# Fitting a minibinder to a Flavobacterium TlpA reductase

The starting design is a helical minibinder of 76 residues, set against a TlpA family protein disulfide reductase from Flavobacterium. Every structure and binding effect described here is computed, not measured.

Target sequence: MEPGTINVHFPDKATDYPKVGGTPYNDQLQKLNESLLKFDTDLYAFQNKNKDKYIKAVKAKDTVIVDQLLDQAMTLNKKKFDFLNTYPLKNPDHFMSVFLLQQRLMNGDTSFVQINSAFKKLPSKLKECRIGKELEQKLKEVENSRKETTQVATPSNASLSTESNTTKAPDFEGKSPDGKVVTLKSALGKITLLDFWASWCPPCRKENPNVVKLYADYHAKGFNILGVSLDDDVAKWKAAIVKDKITWPQVSNLKGWKDPIARLYNIEEIPTTFLLDAEGNIIARGLTGEALRAKVASLLH

Starting design: MKKIRDMTPKELLKVVREMKKETKNPFMKAMLEEIEELVEKAIEEGKDDPLATRPLMYKMVRYGWHELIERFLARQ

Folding the sequences together gives this model.
């Protein structure tokens, strides 16, 4: 791709745009394209400046230099995708925001809560265009599936937890990294955090230091944690436990998203957490960071 | 799962083809077709070790393909 060529294909048919007047959308699209061009130009300038160094390093099989340049190029390009991912939050009234949200969902982005929240903030005219209706339909399908798992148990079984305090977490067992069987019931304390994570999950890894500190502060007061890992590689799982200084019990079936425990809890994204009382009732869902600490502190004086 | 840079071009080609079959996004499909062509060319030139994957990644950085591939592999 040459500099000055925009690599991202945006909708260009009139039926894809809301009918809100031509000039404001054309100006918005032009400014967005100028920003994308700037990011691509910055990447090209970096790669052009380092062209001879890169070619020399490749010929010499100098993986240290090759990986340094690759990582720097990837960091520059990440700025473009960070810009695109935050654009709908900063510009909810722009047409391109509904398109970018659709692109994230179509690309398998697992951040349903974030996409759904941003969609709800869009003006109704953007929701009413073809792309907005398609996105709304797909988001409703995902939301209804989640509501069926959290609001109403099917009459034939107590199949799904809800966020209500009356909902009991389904019991399960799994194997620790050393092959010992651990059950949810055996892991319960006065308050228990059930933490779905994986070694390959960057936001999970960023949260782990906060959870380590929280565990250190409250474990003696009855705060337990049980980690359920969606890893499929025991060596990566163990390495992450050591690196992140995790000391609480851990289980995994080593089946990634197909983990029976993750399916039992209808886990569609990670990190996902449940806070349980001593009887195993779910008393909170999705708490992290300071909100999690505040809740645990309020329950364990 | 291996890091992308530790994959051979043949291993990478298999992943790219699986992604191309599954995606319904025409823009992503077009980008994956460009990636597929570059990887196929490297394999045709007899380059099938992980050292050959790094130059391919460097050429294709603007697509953010490493993040796309990592998300795909996480779902498998």
């Amino acid at each position: 791709m040459e500099p000055g060529t925009i690599n991202v294909h945006f909708p260009d048919k009139a039926t894809d745009y809301p009918k809100v007047g031509g000039t404001p959308y054309n100006d918005q699209l032009q400014k967005l394209n100028e920003s994308l061009l700037k990011f691509d130009t910055d990447l090209y300038a970096f790669q052009n400046k380092n062209k001879d160094k890169y070619i020399k390093a490749v010929k010499a099989k100098d993986t240290v230099i090759v990986d340094q340049l690759l990582d720097q190029a990837m960091t520059l390009n990440k700025k473009k995708f960070d810009f695109l991912n935050t654009y709908p939050l900063k510009n909810p009234d722009h047409f391109m925001s509904v398109f970018l949200l659709q692109q994230r969902l179509m690309n398998g982005d697992t951040s349903f809560v974030q996409i759904n929240s941003a969609f709800k903030k869009l003006p109704s005219k953007l929701k009413e265009c073809r792309i907005g209706k398609e996105l709304e339909q797909k988001l409703k399908e995902v939301e209804n599936s989640r509501k069926e798992t959290t609001q109403v148990a099917t009459p034939s079984n107590a199949s799904l937890s809800t966020e209500s305090n009356t909902t009991k977490a389904p019991d399960f067992e799994g194997k620790s990294p050393d092959g010992k069987v651990v059950t949810l019931k055996s892991a319960l304390g006065k308050i228990t955090l059930l933490d779905f994570w994986a070694s390959w999950c960057p936001p999970c890894r960023k949260e782990n230091p906060n959870v380590v500190k929280l565990y250190a502060d409250y474990h003696a007061k009855g705060f337990n944690i049980l980690g359920v890992s969606l890893d499929d590689d025991v060596a990566k799982w163990k390495a992450a436990i050591v690196k992140d200084k995790i000391t609480w019990p851990q289980v995994s079936n080593l089946k990634g998203w197909k983990d029976p425990i993750a399916r039992l809890y209808n886990i569609e994204e990670i990190p996902t957490t449940f806070l349980l009382d001593a009887e195993g009732n779910i008393i909170a869902r999705g708490l992290t960071g300071e909100a999690l600490r505040a809740k645990v502190a309020s329950l364990l004086h | 799962m291996k890091k992308i840079r530790d994959m051979t071009p043949k291993e990478l080609l298999k992943v790219v083809r699986e992604m191309k079959k599954e995606t319904k996004n025409p823009f992503m499909k077009a980008m994956l077709e460009e990636i597929e062509e570059l990887v196929e060319k490297a394999i045709e030139e007899g380059k099938d070790d992980p050292l050959a994957t790094r130059p391919l990644m460097y050429k294709m950085v603007r697509y953010g393909w490493h993040e796309l591939i990592e998300r795909f592999l996480a779902r498998q």

The binder leans mainly on its third helix. There, Y58 lies among the target's Q47, Y54, L69, L70 and A73, while M57 and V61 cover adjoining, largely nonpolar surface. Two binder arginines form salt bridges: R54 with the target's D67, and R5, from a loop, with both D67 and D71.

Each step makes replacements in the working design, the best binder so far.

## 1. E67R

E67R, in helix 4, is predicted to strengthen binding. The glutamate only grazes the target's K78, whereas the arginine rests on target F81. Arginine can lie flat against an aromatic ring, which may contribute, but the binder also shifts. Its M57 gains target M74 and its R62 gains Y44 and Q47, while its M28 leaves N107. R67 enters the working design.

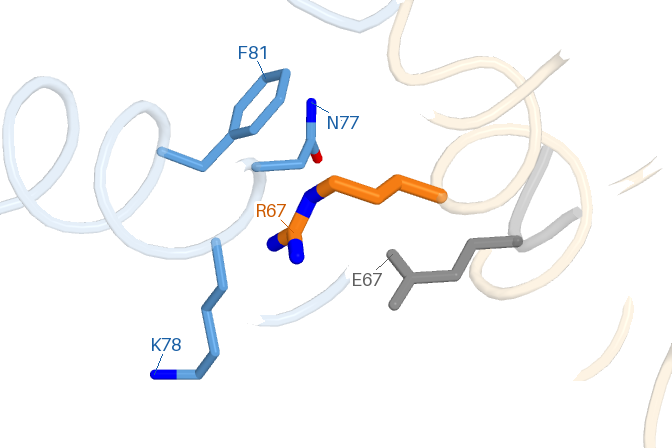
E67R beside target N77, K78 and F81, with the old side chain gray, the new one orange and target residues blue. These views use one predicted model apiece and draw its polar contacts as dashes; the text follows the consensus of the predictions, so the two can differ.

## 2. R5N, L51E, P55Y and R67V

Together, R5N, L51E, P55Y and R67V are predicted to weaken binding greatly. The variant cannot be placed reliably, so only the old contacts offer clues. Asparagine lacks the charge that pairs R5 with the target's D67 and D71. The set also alters L51, which rests on target K61 and T63, puts a bulky ring near target V58, and removes the arginine on F81. Any of these could matter.

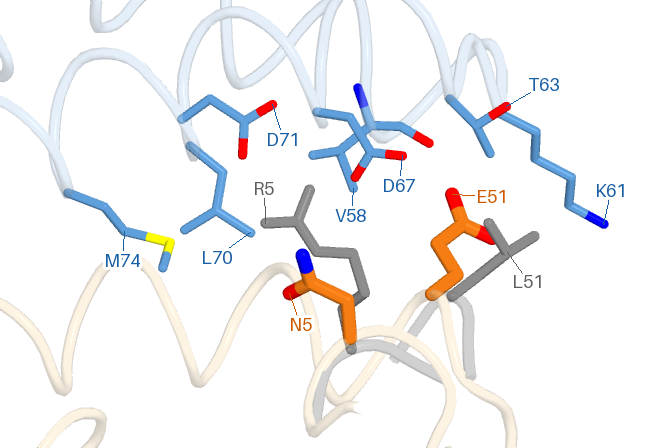
R5N and L51E laid onto the earlier pose, near target K61, T63, D67 and D71.

## 3. E18D, R54E and Q76Y

The combination of E18D, R54E and Q76Y is predicted to weaken binding sharply, and no dependable pose emerges. Binder E18 and Q76 have no lasting target contacts, but R54 lies against the target's V66 and pairs with D67. Placing an acid opposite that aspartate is the likeliest cause, though it is not tested alone.

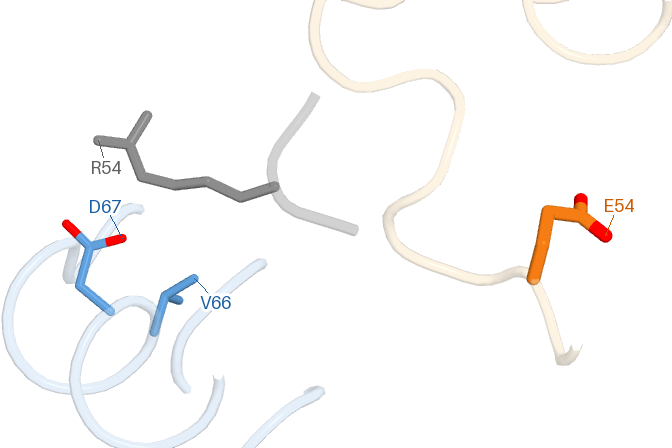
R54E laid onto the earlier pose, with target V66 and D67.

## 4. E22W, V61W and R71L

With E22W, V61W and R71L, binding is predicted to be much weaker. The binder's placement becomes uncertain. In the working design, V61 fits against the target's L43, A73 and M74, where tryptophan may simply be too large. Binder E22 has no steady partner and R71 only brushes target N107, making them less obvious suspects.

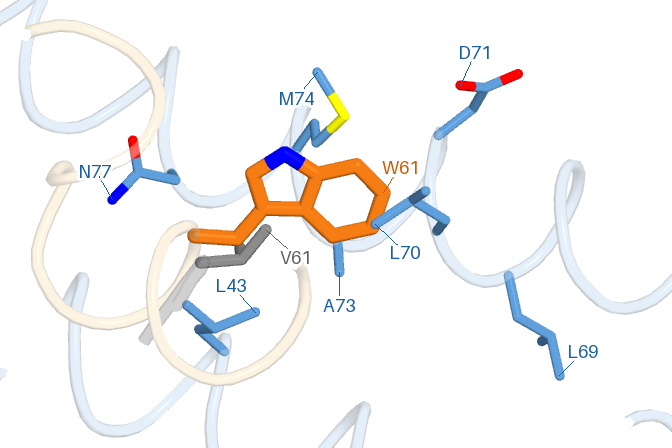
V61W laid onto the earlier pose, among target L43, A73, M74 and N77.

## 5. P55A, R67N, A74V and R75Y

P55A, R67N, A74V and R75Y are predicted to leave binding about the same. Position 55 in helix 3 and position 75 in helix 4 touch the target lightly before and after, and position 74 stays free. N67 keeps only a faint contact with target F81, while a shift brings binder N25 and M28 to target N107. Losses and gains may cancel, or arginine may not be essential at 67. The working design is unchanged.

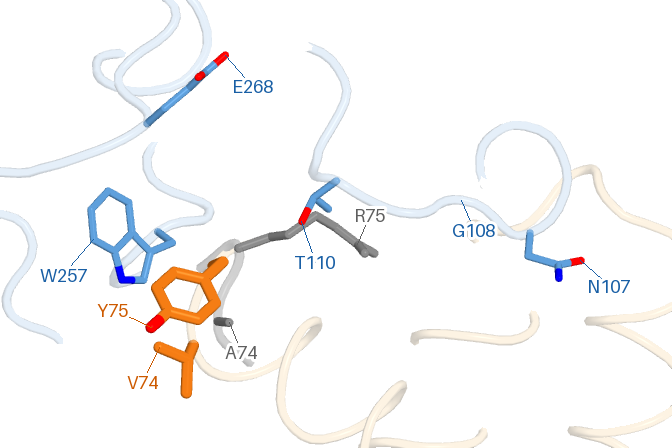
R75Y and A74V, with target N107, G108 and T110.

## 6. E22Q, M57I and H66E

E22Q, M57I and H66E are predicted to weaken binding substantially. Binder M57 spans the target's L70 and M74, but the shorter, branched isoleucine reaches only L70. In helix 4, H66 covers target M74 and N77, whereas glutamate keeps only M74 and brings a charge to that nonpolar side chain. Position 22 stays out of contact, so poorer coverage around M74 is a plausible explanation.

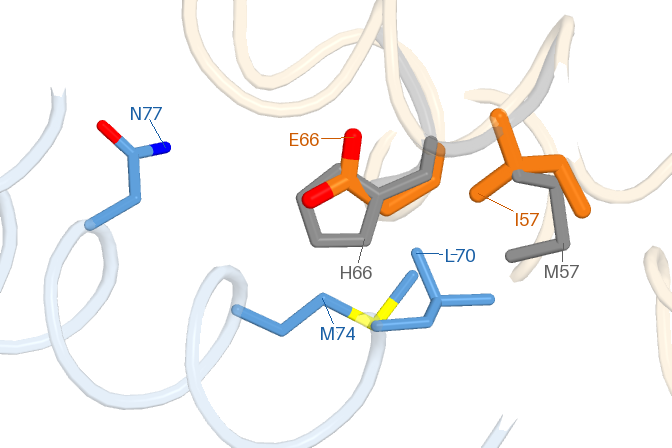
M57I and H66E with target L70, M74 and N77, the old binder laid onto the new pose.

## 7. N25Q, F27L, Y63M and H66F

For N25Q, F27L, Y63M and H66F, the prediction is a large loss of binding. There is no trustworthy pose to inspect. Binder N25 and F27 have no steady contacts in the working design, Y63 rests on target P3, and H66 meets M74 and N77. Phenylalanine lacks histidine's polar nitrogens and might suit N77 less well, but the cause remains unresolved.

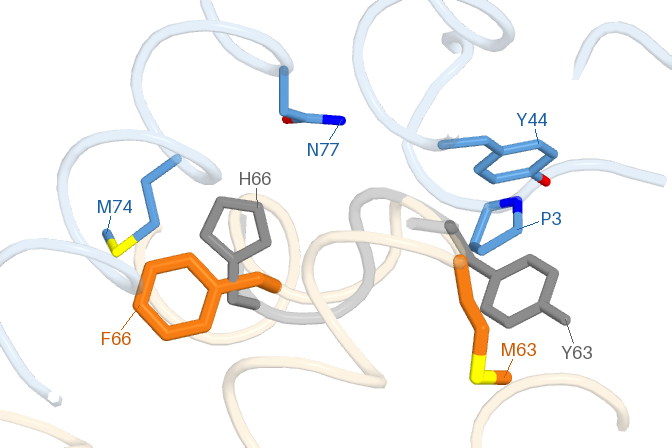
Y63M and H66F laid onto the earlier pose, with target P3, Y44, M74 and N77.

## 8. K20R, K21R, F27Y and M31K

The set K20R, K21R, F27Y and M31K is predicted to strengthen binding. In helix 2, M31 only skims the target's P3, whereas lysine donates a hydrogen bond to target N107. The other replaced residues make no steady contact, and a shift brings binder L68 onto target D109. The new bond is a reasonable explanation, though its effect is not isolated. All four replacements carry forward.

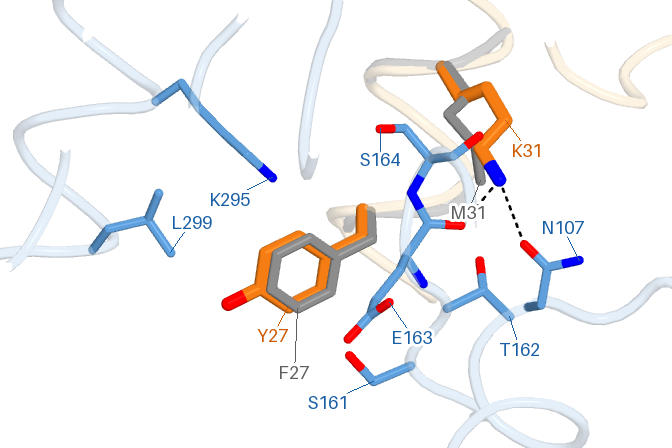
F27Y and M31K with target residues including N107, the old binder laid onto the new pose.

## 9. R62P

On its own, R62P is predicted to weaken binding. The arginine in helix 3 lies along the target's Y44 and Q47 and hydrogen bonds to Q47. Proline does neither and merely grazes target N77. Lacking a backbone NH, it may also distort the helix, which would fit the loss of the backbone hydrogen bond between binder Y58 and target Q47. R62 stays.

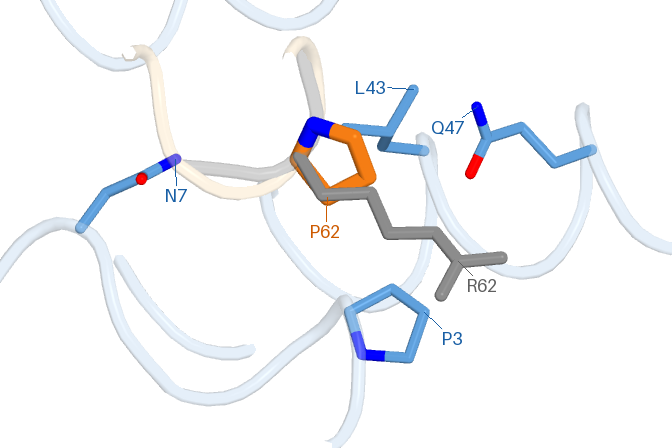
R62P near target L43 and Q47, the old binder laid onto the new pose.

## 10. M57Y, Y63E and L68Y

M57Y, Y63E and L68Y are predicted to weaken binding severely. The binder adopts a different pose, in which position 57 has left the target's L70 and M74. Position 63, previously free, now meets the target loop from G108 to T110, and position 68 moves along that loop to T110. These contacts apparently cannot make up for the original fit.

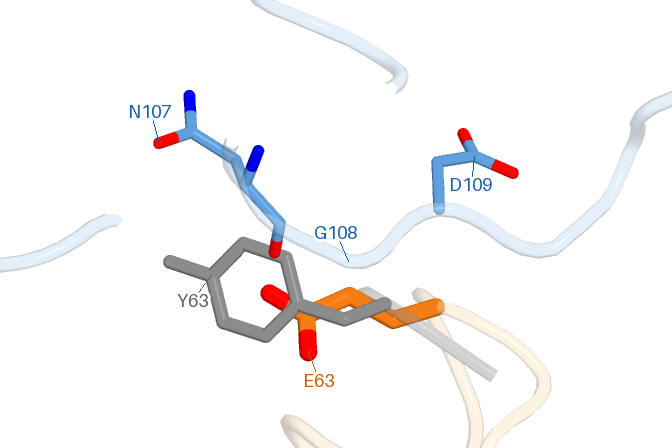
Y63E with target N107, G108 and D109, the old binder laid onto the new pose.

## 11. K24P, R54W, Y58F and R71N

Combining K24P, R54W, Y58F and R71N is predicted to weaken binding greatly, leaving no reliable placement. Tryptophan cannot keep the salt bridge from R54 to target D67, echoing step 3. Asparagine may also be too short to replace R71, which now hydrogen bonds to the backbone of target G108. Effects of the loop proline and the lost hydroxyl at 58 cannot be separated from these.

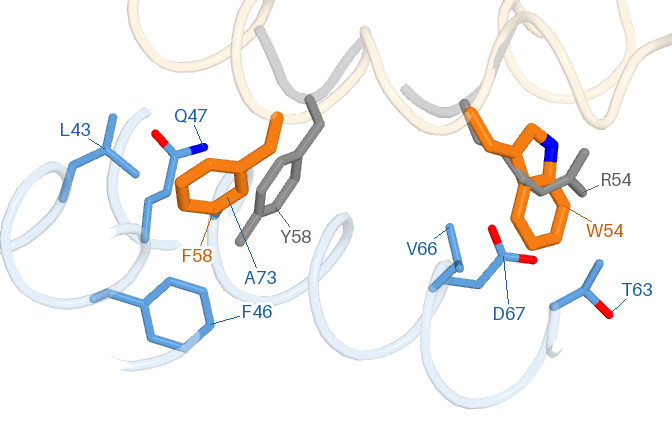
Y58F and R54W laid onto the earlier pose, with target F46, Q47, V66 and D67.

## 12. Y58Q

The single replacement Y58Q is predicted to weaken binding. Tyrosine sits among the target's Q47, Y54, L69, L70 and A73, and glutamine retains only Y54. A smaller, polar side chain probably fills this largely hydrophobic pocket poorly. The working design keeps its tyrosine.

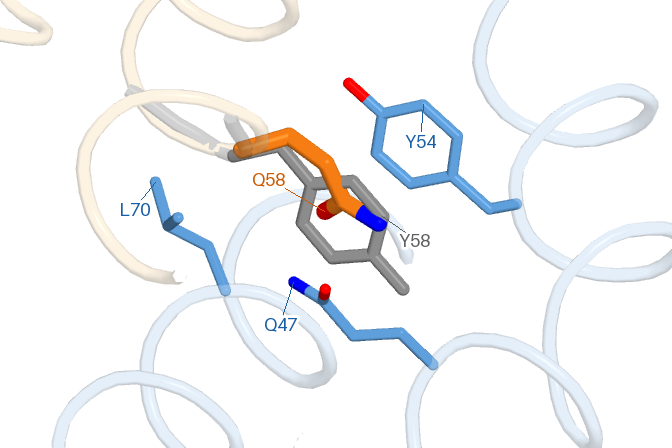
Y58Q with target Q47, Y54 and L70, the old binder laid onto the new pose.

## 13. K24D, K31L, Y58F and R62P

With K24D, K31L, Y58F and R62P, predicted binding weakens. Binder D24 gains a salt bridge to target R146, but L31 cannot keep lysine's hydrogen bond to N107. F58 holds the target's Y54, L69 and L70 while losing Q47 and A73, and P62 trades Y44 and Q47 for L43. Since R62P is unfavorable alone, this says little about phenylalanine itself.

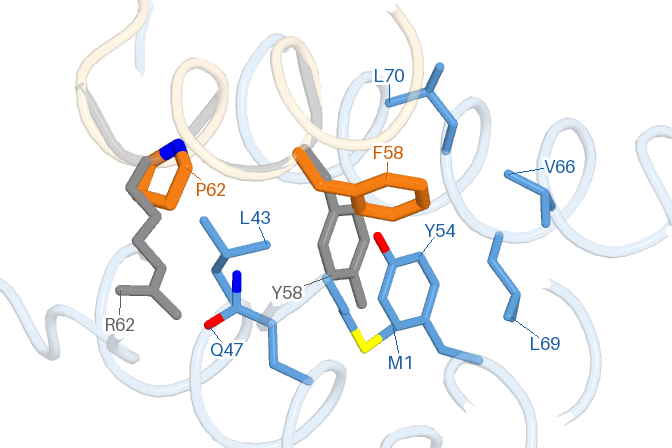
Y58F and R62P with target L43, Q47, Y54, L69 and L70, the old binder laid onto the new pose.

## 14. K29L, Y58W and A74T

K29L, Y58W and A74T are predicted to strengthen binding. Tryptophan keeps most of tyrosine's partners and the backbone hydrogen bond with target Q47, giving up A73 and reaching F46. Binder positions 29 and 74 stay out of contact. The larger ring probably fills the pocket better, although the other replacements may contribute. All three are kept.

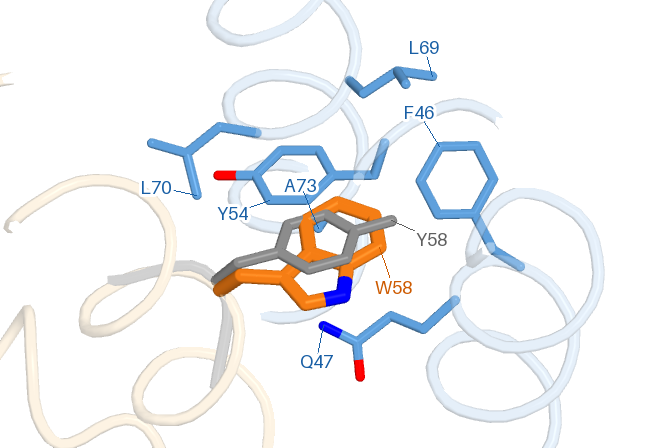
Y58W with target F46, Q47, Y54, L69, L70 and A73, the old binder laid onto the new pose.

## What this target wants

The best design overall carries K20R, K21R, F27Y, K29L, M31K, Y58W, E67R and A74T. Its interface is modelled with confidence, and it is predicted to bind far better than the start.

Final design: MKKIRDMTPKELLKVVREMRRETKNPYMLAKLEEIEELVEKAIEEGKDDPLATRPLMWKMVRYGWHRLIERFLTRQ

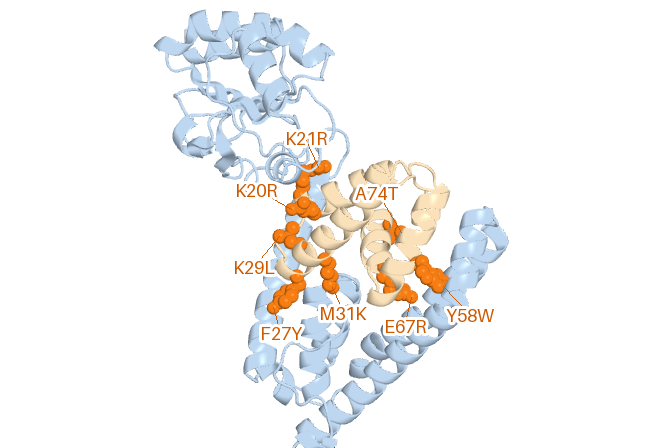
The final complex, with the target pale blue, the binder pale orange and side chains that differ from the start as orange spheres.

The predictions favor a nonpolar center on binder helix 3: a large aromatic at 58 for the pocket around target F46, Y54, L69 and L70, a flexible methionine at 57, and a compact valine at 61.

Around it, they favor polar side chains with reach. Binder R5 and R54 pair with the acidic patch at target D67 and D71, R62 bonds to Q47, and H66 covers M74 and N77. Farther out, binder K31 meets target N107, R67 meets F81, and R71 lies along the loop beginning at G108.

The clearest things to avoid are glutamine at 58 and proline at 62, each predicted to weaken binding alone. Grouped replacements also argue, less directly, against losing the positive charges at 5 and 54, adding bulk at 61, or disturbing M57 and H66.